Designing a minibinder against an archaeal Toprim domain protein

The surface this binder covered, on a Toprim domain-containing protein from Archaea, was a largely helical patch of leucines and isoleucines bordered by charged side chains. The binder was a 93-residue helical miniprotein that began by meeting this patch mainly through its second and fourth helices. Every structure and binding outcome here was computed, with nothing measured.

Target sequence: MKCFIALVKILNPSTFPLRIIIERDVNMNRKKNLSTMEERFFLAARAIKDSITRNLPINEGGSNCPILVEGINDVKCLRVLGFSGIIETVNRGWDRPRMIAYLYETYGSELAIDGLPRIILLMDWDRTGEILQKSFTNQLNSMDVKIDQNLRNILAKQLNFECKTVESIIGFSDSLLKALSQI

Starting binder: SRKGKIKRLAKKVMKIVEEHGDDLSEETKEDLRKLMNIVVRRGTPEMLRLLERIVELMEKTVENAKKDPKKAKRIDKMVERLMMYIMMILLNQ

Computed backbone of the complex, before any changes:
């Protein structure tokens, strides 16, 4: 715990990711994951903070990007983490074609105003969640609906040892919220 | 080629930022240039699509800023979000 706070303070948030990227580019023959829990949680926290901003309504400084999750427990977790915009759920009693049509009709096929993909797709990263993520990605891409998978990709890789589901992130919310406050 | 397209798009990003990125520090612009050089070398089809889309939106924003100069500030925010988004992709590889 103490090491996490000290590491975040030493590493300048505005330059931390770029310095690592430059070091990896120089050492092209060796590829490493972020090596410590502190570094992994820092990247996860930055991804969460960026997505919180993108999820905000435009009049609050955001990009009005909805997040699509599996169910209501995921919504509750995201609210604890600070997401206050639109969160859509897959588990609402609709069949898949109806859900895809709804997403297309509601959000369209354009990018968000920030130039990034509009819908943040965040299924769990266990076996069933991976199938669901891939299925929705394929179907939404076929409709030219723009999908942001970056948040899920980062959480799945950087938090893989800690949890496999969005709702399970709540068990680490104190650590993640602390990291978020340092950004 | 994909690499050639990415290089042209990266040059467009840098040109727009130099001409319209008024509130971006010189340090941020230098960091963006370093990042764009890395993207040219390691660019993926995903990054190509991202750059195509963001350049198109930046060009549209510049044109709109001729009528409403306040809209030029959107360039600064788009650059900051683009940089973070790309850095997160590269770090997660």
């Amino acid at each position: 715990m103490k090491c996490f706070i000290a590491l975040v303070k030493i590493l300048n948030p505005s330059t931390f990711p770029l310095r690592i990227i430059i070091e990896r580019d120089v050492n092209m023959n060796r590829k490493k994951n972020l090596s410590t829990m502190e570094e992994r949680f820092f990247l996860a926290a930055r991804a969460i903070k960026d997505s919180i901003t993108r999820n905000l309504p435009i009049n609050e400084g955001g990009s009005n990007c909805p997040i699509l999750v599996e169910g209501i427990n995921d919504v509750k977790c995201l609210r604890v983490l600070g997401f206050s915009g639109i969160i859509e759920t897959v588990n609402r009693g609709w069949d898949r074609p109806r859900m895809i049509a709804y997403l297309y009709e509601t959000y369209g096929s354009e990018l968000a105003i920030d130039g990034l993909p509009r819908i943040i797709l965040l299924m769990d990263w266990d076996r069933t969640g991976e199938i669901l993520q891939k299925s929705f990605t394929n179907q939404l891409n076929s409709m030219d609906v723009k999908i942001d998978q970056n948040l899920r990709n980062i959480l799945a890789k950087q938090l893989n040892f800690e949890c496999k589901t969005v709702e399970s992130i709540i068990g680490f919310s104190d650590s993640l919220l602390k990291a978020l406050s340092q950004i | 080629s994909r690499k050639g397209k990415i290089k042209r798009l990266a040059k467009k990003v840098m040109k727009i930022v130099e001409e319209h990125g008024d509130d971006l520090s010189e340090e941020t612009k230098e960091d963006l240039r370093k990042l764009m050089n890395i993207v040219v070398r390691r660019g993926t089809p995903e990054m190509l699509r991202l750059l195509e889309r963001i350049v198109e939106l930046m060009e549209k924003t510049v044109e709109n800023a001729k009528k409403d100069p306040k809209k030029a500030k959107r360039i600064d925010k788009m650059v900051e979000r683009l940089m973070m988004y790309i850095m997160m992709i590269l770090l997660n590889q």

In each round, a script made one or two replacements in the current lead, meaning the best design up to that point.

Round 1 combined R41->A and M84->Y. Binder R41, on helix 2, had formed a salt bridge with target D25, while M84, on helix 4, had rested against target R46. Predicted affinity went down. No reliable pose emerged, so the lost charge pair and the bulkier ring both remained possible causes.

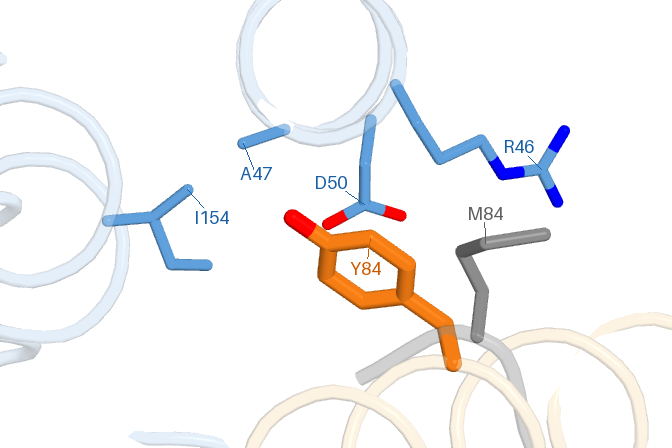
M84->Y near target R46, A47, D50 and I154, with the old side chain gray, the new one orange and target residues blue. Dashes in these pictures mark polar contacts in a single prediction; the text counts only contacts that most of the models share.

Round 2 paired L50->T with L91->E. Binder L50, on helix 3, had grazed target G115 and L116, and L91, on helix 4, had nestled among target P17, I20, I21 and L43. Modelled binding was weaker than in the current lead. The pose was uncertain, but a charge in that hydrophobic pocket would plausibly be costly.

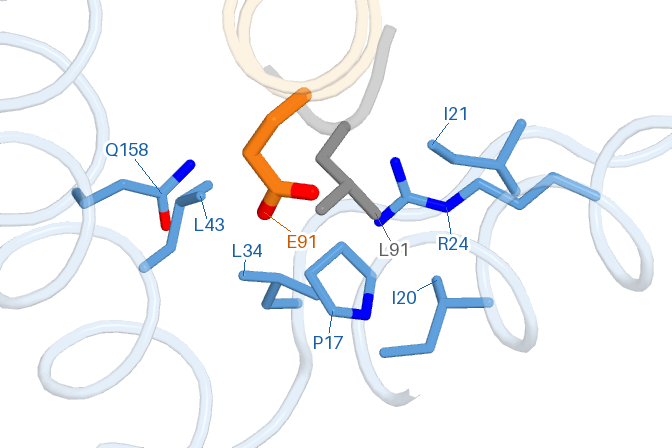
L91->E overlaid on the earlier pose, among target P17, I20, I21 and L43.

Round 3 made E27->Y and L35->K on helix 2. Binder E27 had no lasting contact with the target, whereas L35 had leaned on target L18. The result was a predicted loss of affinity. The variant could not be placed with confidence, though lysine may have been a poor partner for the target's leucine.

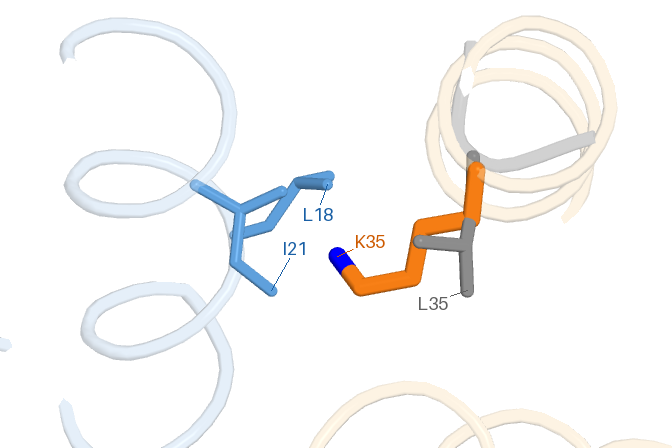
L35->K overlaid on the earlier pose, beside target L18 and I21.

Round 4 brought Y85->R and N92->Q to helix 4. Binder Y85 had touched target L116 and N150 and hydrogen-bonded to D148, while N92 had engaged target N153, I154, K157 and Q158. Predicted affinity rose, and this variant displaced the starting design as the current lead. R85 formed a salt bridge with target D148, despite lying near target R54, and Q92 stayed against target I154. The pose also shifted, bringing binder I16 and L24 onto target F4. The new charge pair may have helped, but neither replacement was tested alone.

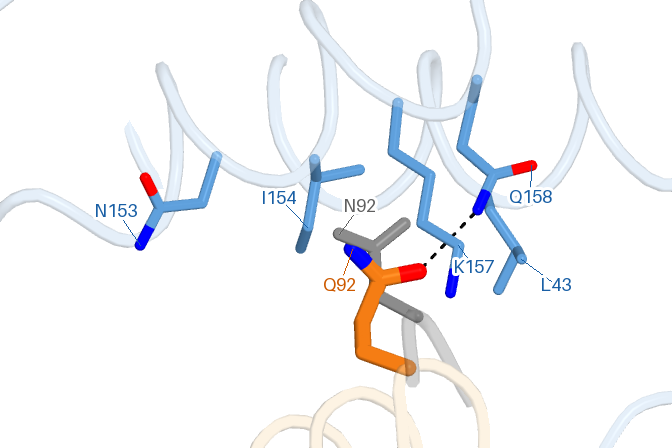
N92->Q beside target N153, I154, K157 and Q158.

Round 5 tried R85->E, reversing the charge that had paired with target D148. The modelled association was far weaker than in the current lead. E85 lost the salt bridge and sat near target D50, another acid, while binder M88 lost its packing on target A47 and I154. This suggested that the target's nearby acids mattered more here than its positive R54.

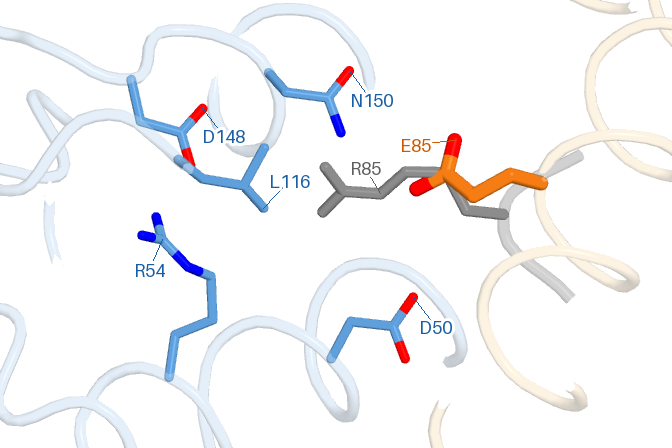
R85->E among target D50, R54, D148 and N150.

Round 6 made D23->A in a binder loop, where the aspartate had lain against target K2. A gain in predicted affinity made this the current lead. A23 touched both K2 and I5 of the target, although binder L24 gave up its own contact with that isoleucine. A small nonpolar side chain probably suited the spot better than a carboxylate that prefers water.

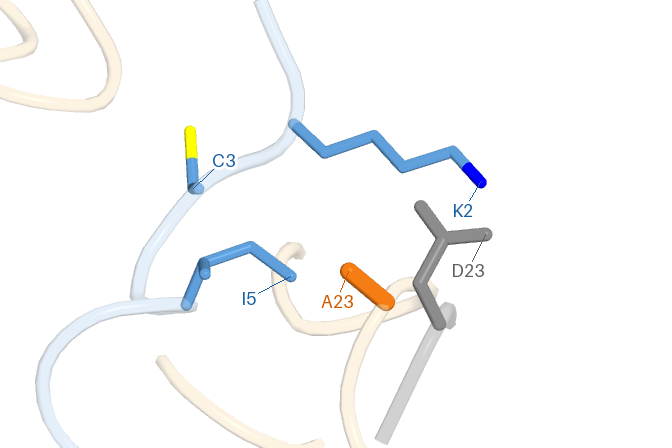
D23->A beside target K2, C3 and I5.

Round 7 combined D76->N and M84->E on helix 4. Binder D76 had hydrogen-bonded to the backbone of target F4, I5 and A6, and M84 had pressed against target I10, P17 and R46. Predicted affinity fell sharply. N76 lost those backbone bonds. E84 traded its hydrophobic contacts for a salt bridge with target R46, while binder E80 lost its bridge to the same arginine. Either replacement could have done the damage.

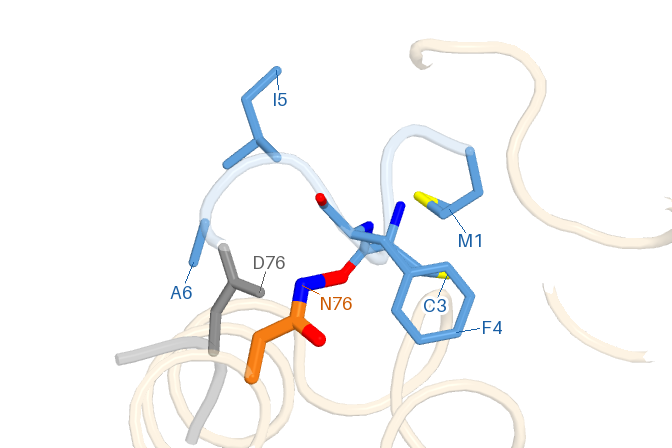
D76->N near target M1, F4, I5 and A6.

Round 8 tested K66->E at a binder loop position with no persistent target contact. Computed binding was about as strong as in the current lead, which was kept. E66 only brushed target M1, so its charge probably mattered little.

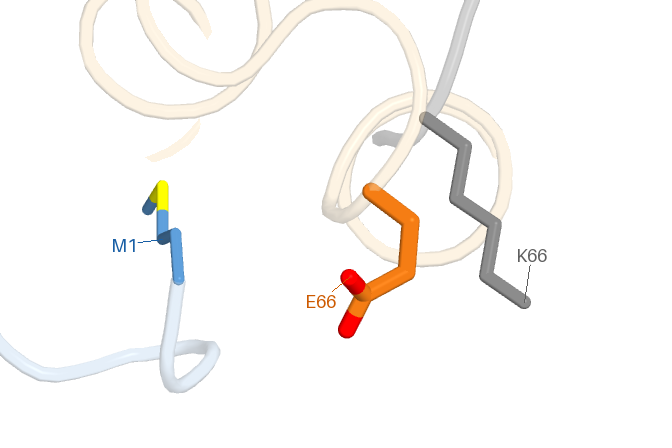
K66->E near target M1.

Round 9 joined R41->K with R81->S. Binder R41 had paired with target D25, and R81, on helix 4, had rested on target D50 and T53. The pair gave a predicted affinity gain and was carried forward. K41 preserved the salt bridge, while S81 made only glancing contact with target R46 and D50. Removing a positive charge near target R46 may have helped, but the contacts offered no clear explanation.

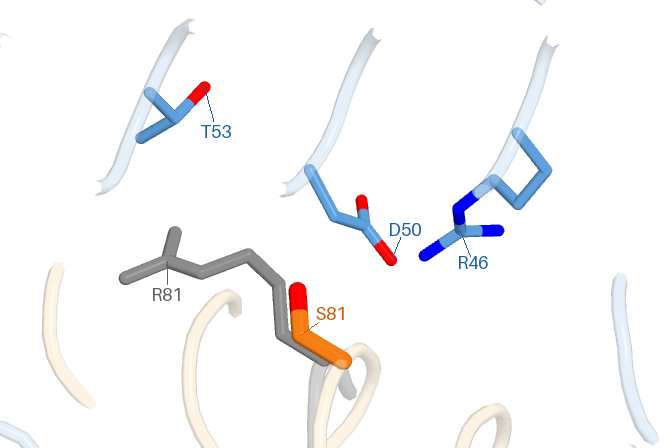
R81->S near target R46, D50 and T53.

Round 10 made K41->T and L91->K. Binder K41 had bridged to target D25, and L91 had filled the pocket lined by target F16, P17, I20, I21 and L43. Predicted affinity dropped steeply. T41 no longer held on to the target. K91 found a hydrogen bond to target S35, but lost much of the pocket packing and approached the positive target R24. As in round 2, a charge seemed ill suited to this pocket, though a second replacement clouded both tests.

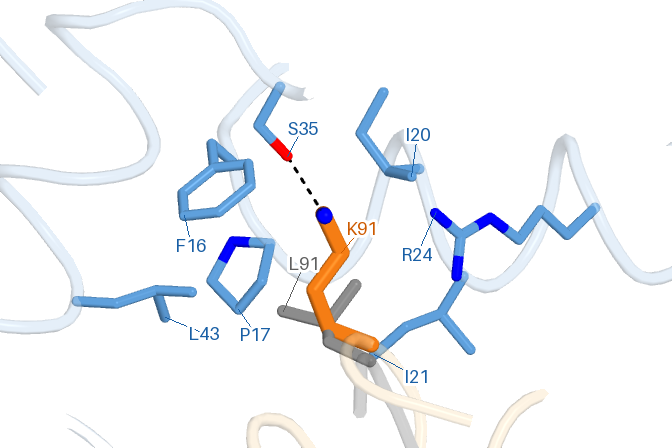
L91->K among target F16, I20, R24, S35 and L43.

Round 11 changed neighbors on helix 4 with E80->T and S81->D. Binder E80 had lain along target A6, L7 and I10 and formed a salt bridge with target R46, which S81 had merely skimmed. The modelled interaction was much weaker than in the current lead. T80 kept the packing and D81 took over the bridge, but binder L24 left target F4, and binder R53 lost its hydrogen bonds to the backbone of target I113 and D114. Moving the acid may have disturbed the wider fit.

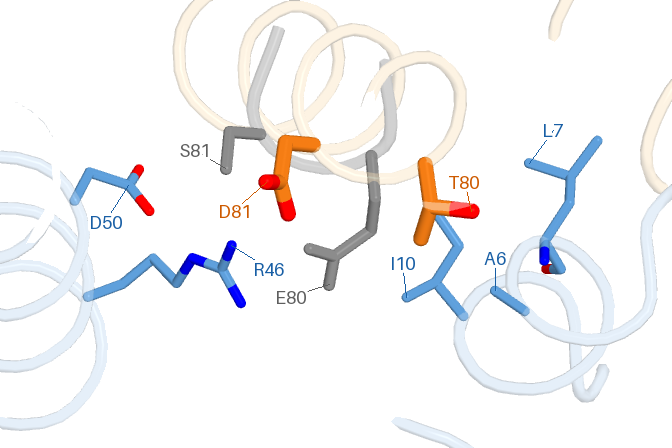
E80->T and S81->D near target A6, L7, I10, R46 and D50.

Round 12 tried D76->T alone, replacing the aspartate that had bonded to the backbone of target F4, I5 and A6. A large predicted loss of affinity followed. T76 touched target F4 and A6 but lacked those hydrogen bonds. A target helix begins here, and aspartate is well suited to capping the exposed backbone NH groups at a helix start. That would explain why neither threonine nor the neutral asparagine of round 7 reproduced the bonds.

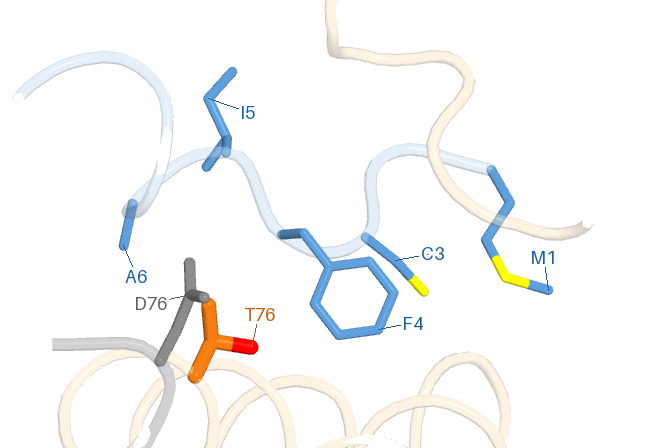
D76->T near target M1, F4, I5 and A6.

Round 13 paired L57->I on helix 3 with L82->S on helix 4. Binder L57 had grazed target D114, and L82 had sat against target L116. Predicted affinity went down a long way. I57 made no stable contact, and S82 lost the target leucine, only brushing target D114. Lost hydrophobic packing was a plausible cause, as was a poorer fit between the binder's own helices.

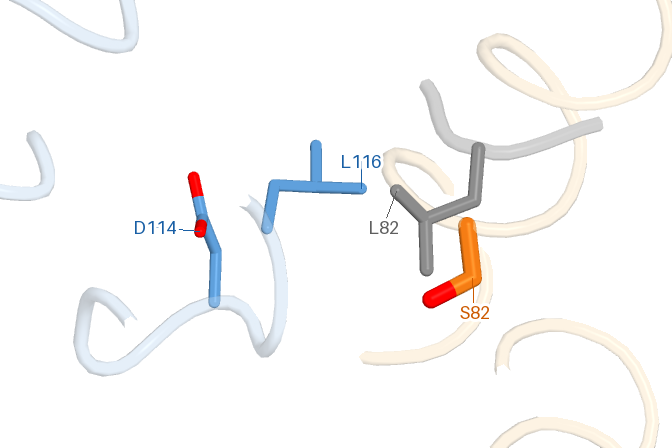
L82->S beside target D114 and L116.

Round 14 combined L24->A and M87->I. The binder's loop residue L24 had touched target F4, while M87, on helix 4, had reached target I10, P17 and I21. Binding was predicted to be weaker than in the current lead. A24 lost target F4 and only just reached V8, and I87 no longer met target I10. Both side chains were probably too short to maintain the earlier packing.

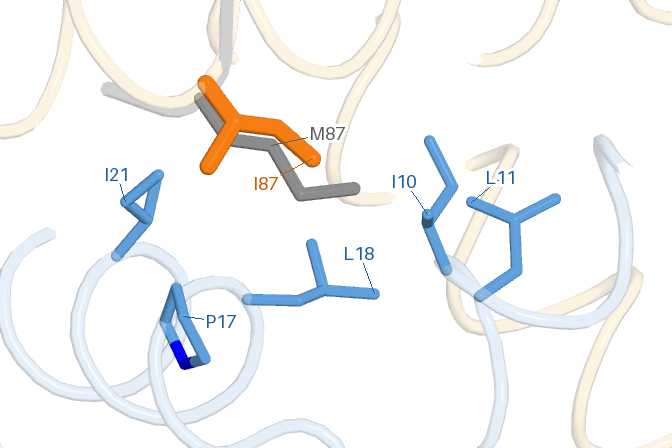
M87->I among target I10, P17 and I21.

Round 15 made K41->R and R74->V. Binder K41 had paired with target D25, while R74, on helix 4, had no regular target partner. The predicted loss of affinity was large. R41 kept the salt bridge and V74 lightly touched target I113, but the pose shifted, separating binder I16 and A23 from the target's N-terminal stretch. Since earlier leads had held that stretch with arginine at 41, R74->V was the likelier cause, although its local contacts did not show why.

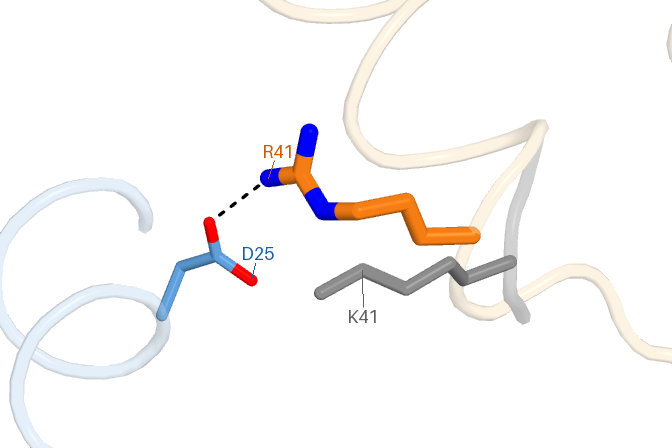
K41->R beside target D25.

Round 16 combined D31->N on helix 2 with L50->I on helix 3. Binder D31 had rested on target P13, and L50 had scarcely reached target L116. Predicted affinity went up, and the variant became the current lead. N31 added a hydrogen bond to the backbone of target L11, while I50 settled against target L116. Unlike aspartate, asparagine can donate a side-chain hydrogen bond, so that bond, the closer packing or both may have contributed.

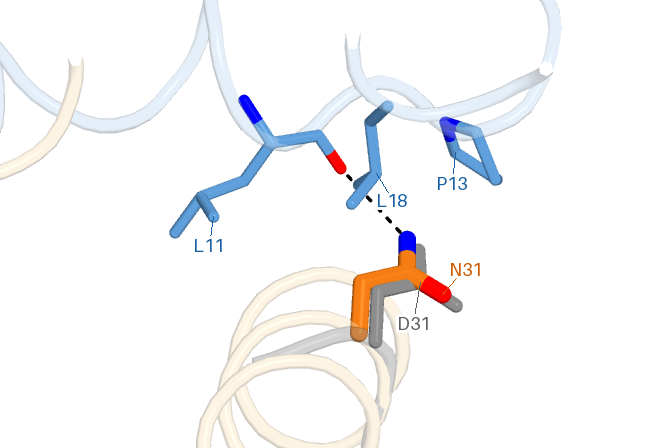
D31->N near target L11, P13 and L18.

That variant was the best design overall, carrying D23->A, D31->N, R41->K, L50->I, R81->S, Y85->R and N92->Q. Its predicted binding was far stronger than the starting design's, and its interface was modelled with confidence.

Final binder: SRKGKIKRLAKKVMKIVEEHGDALSEETKENLRKLMNIVVKRGTPEMLRILERIVELMEKTVENAKKDPKKAKRIDKMVESLMMRIMMILLQQ

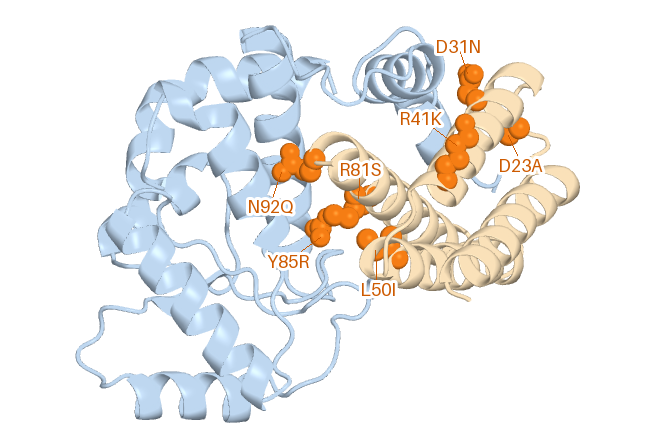
The whole final complex, with the target pale blue, the binder pale orange and side chains that differ from the start as orange spheres.

The predictions favored a binder with a hydrophobic face on helix 4. Binder M84, M87, M88 and L91 covered the patch around target I10, P17, I21 and L43, while binder I50 and L82 met target L116. Nonpolar side chains at binder positions 16, 23 and 24, with a small one at 23, held the target's N-terminal stretch. The clearest polar preferences were for aspartate at binder position 76, facing the start of a target helix, and arginine over glutamate at 85, facing target D148. With less certainty, the predictions also favored binder K41 opposite target D25, binder E80 opposite target R46 and binder N31 beside the backbone of target L11.

The changes to avoid were removing the aspartate at binder position 76 and placing an acid at 85. On the evidence of paired replacements, the predictions also disfavored charges at binder positions 35, 84 and 91, and shorter side chains at 24, 80, 82 and 87.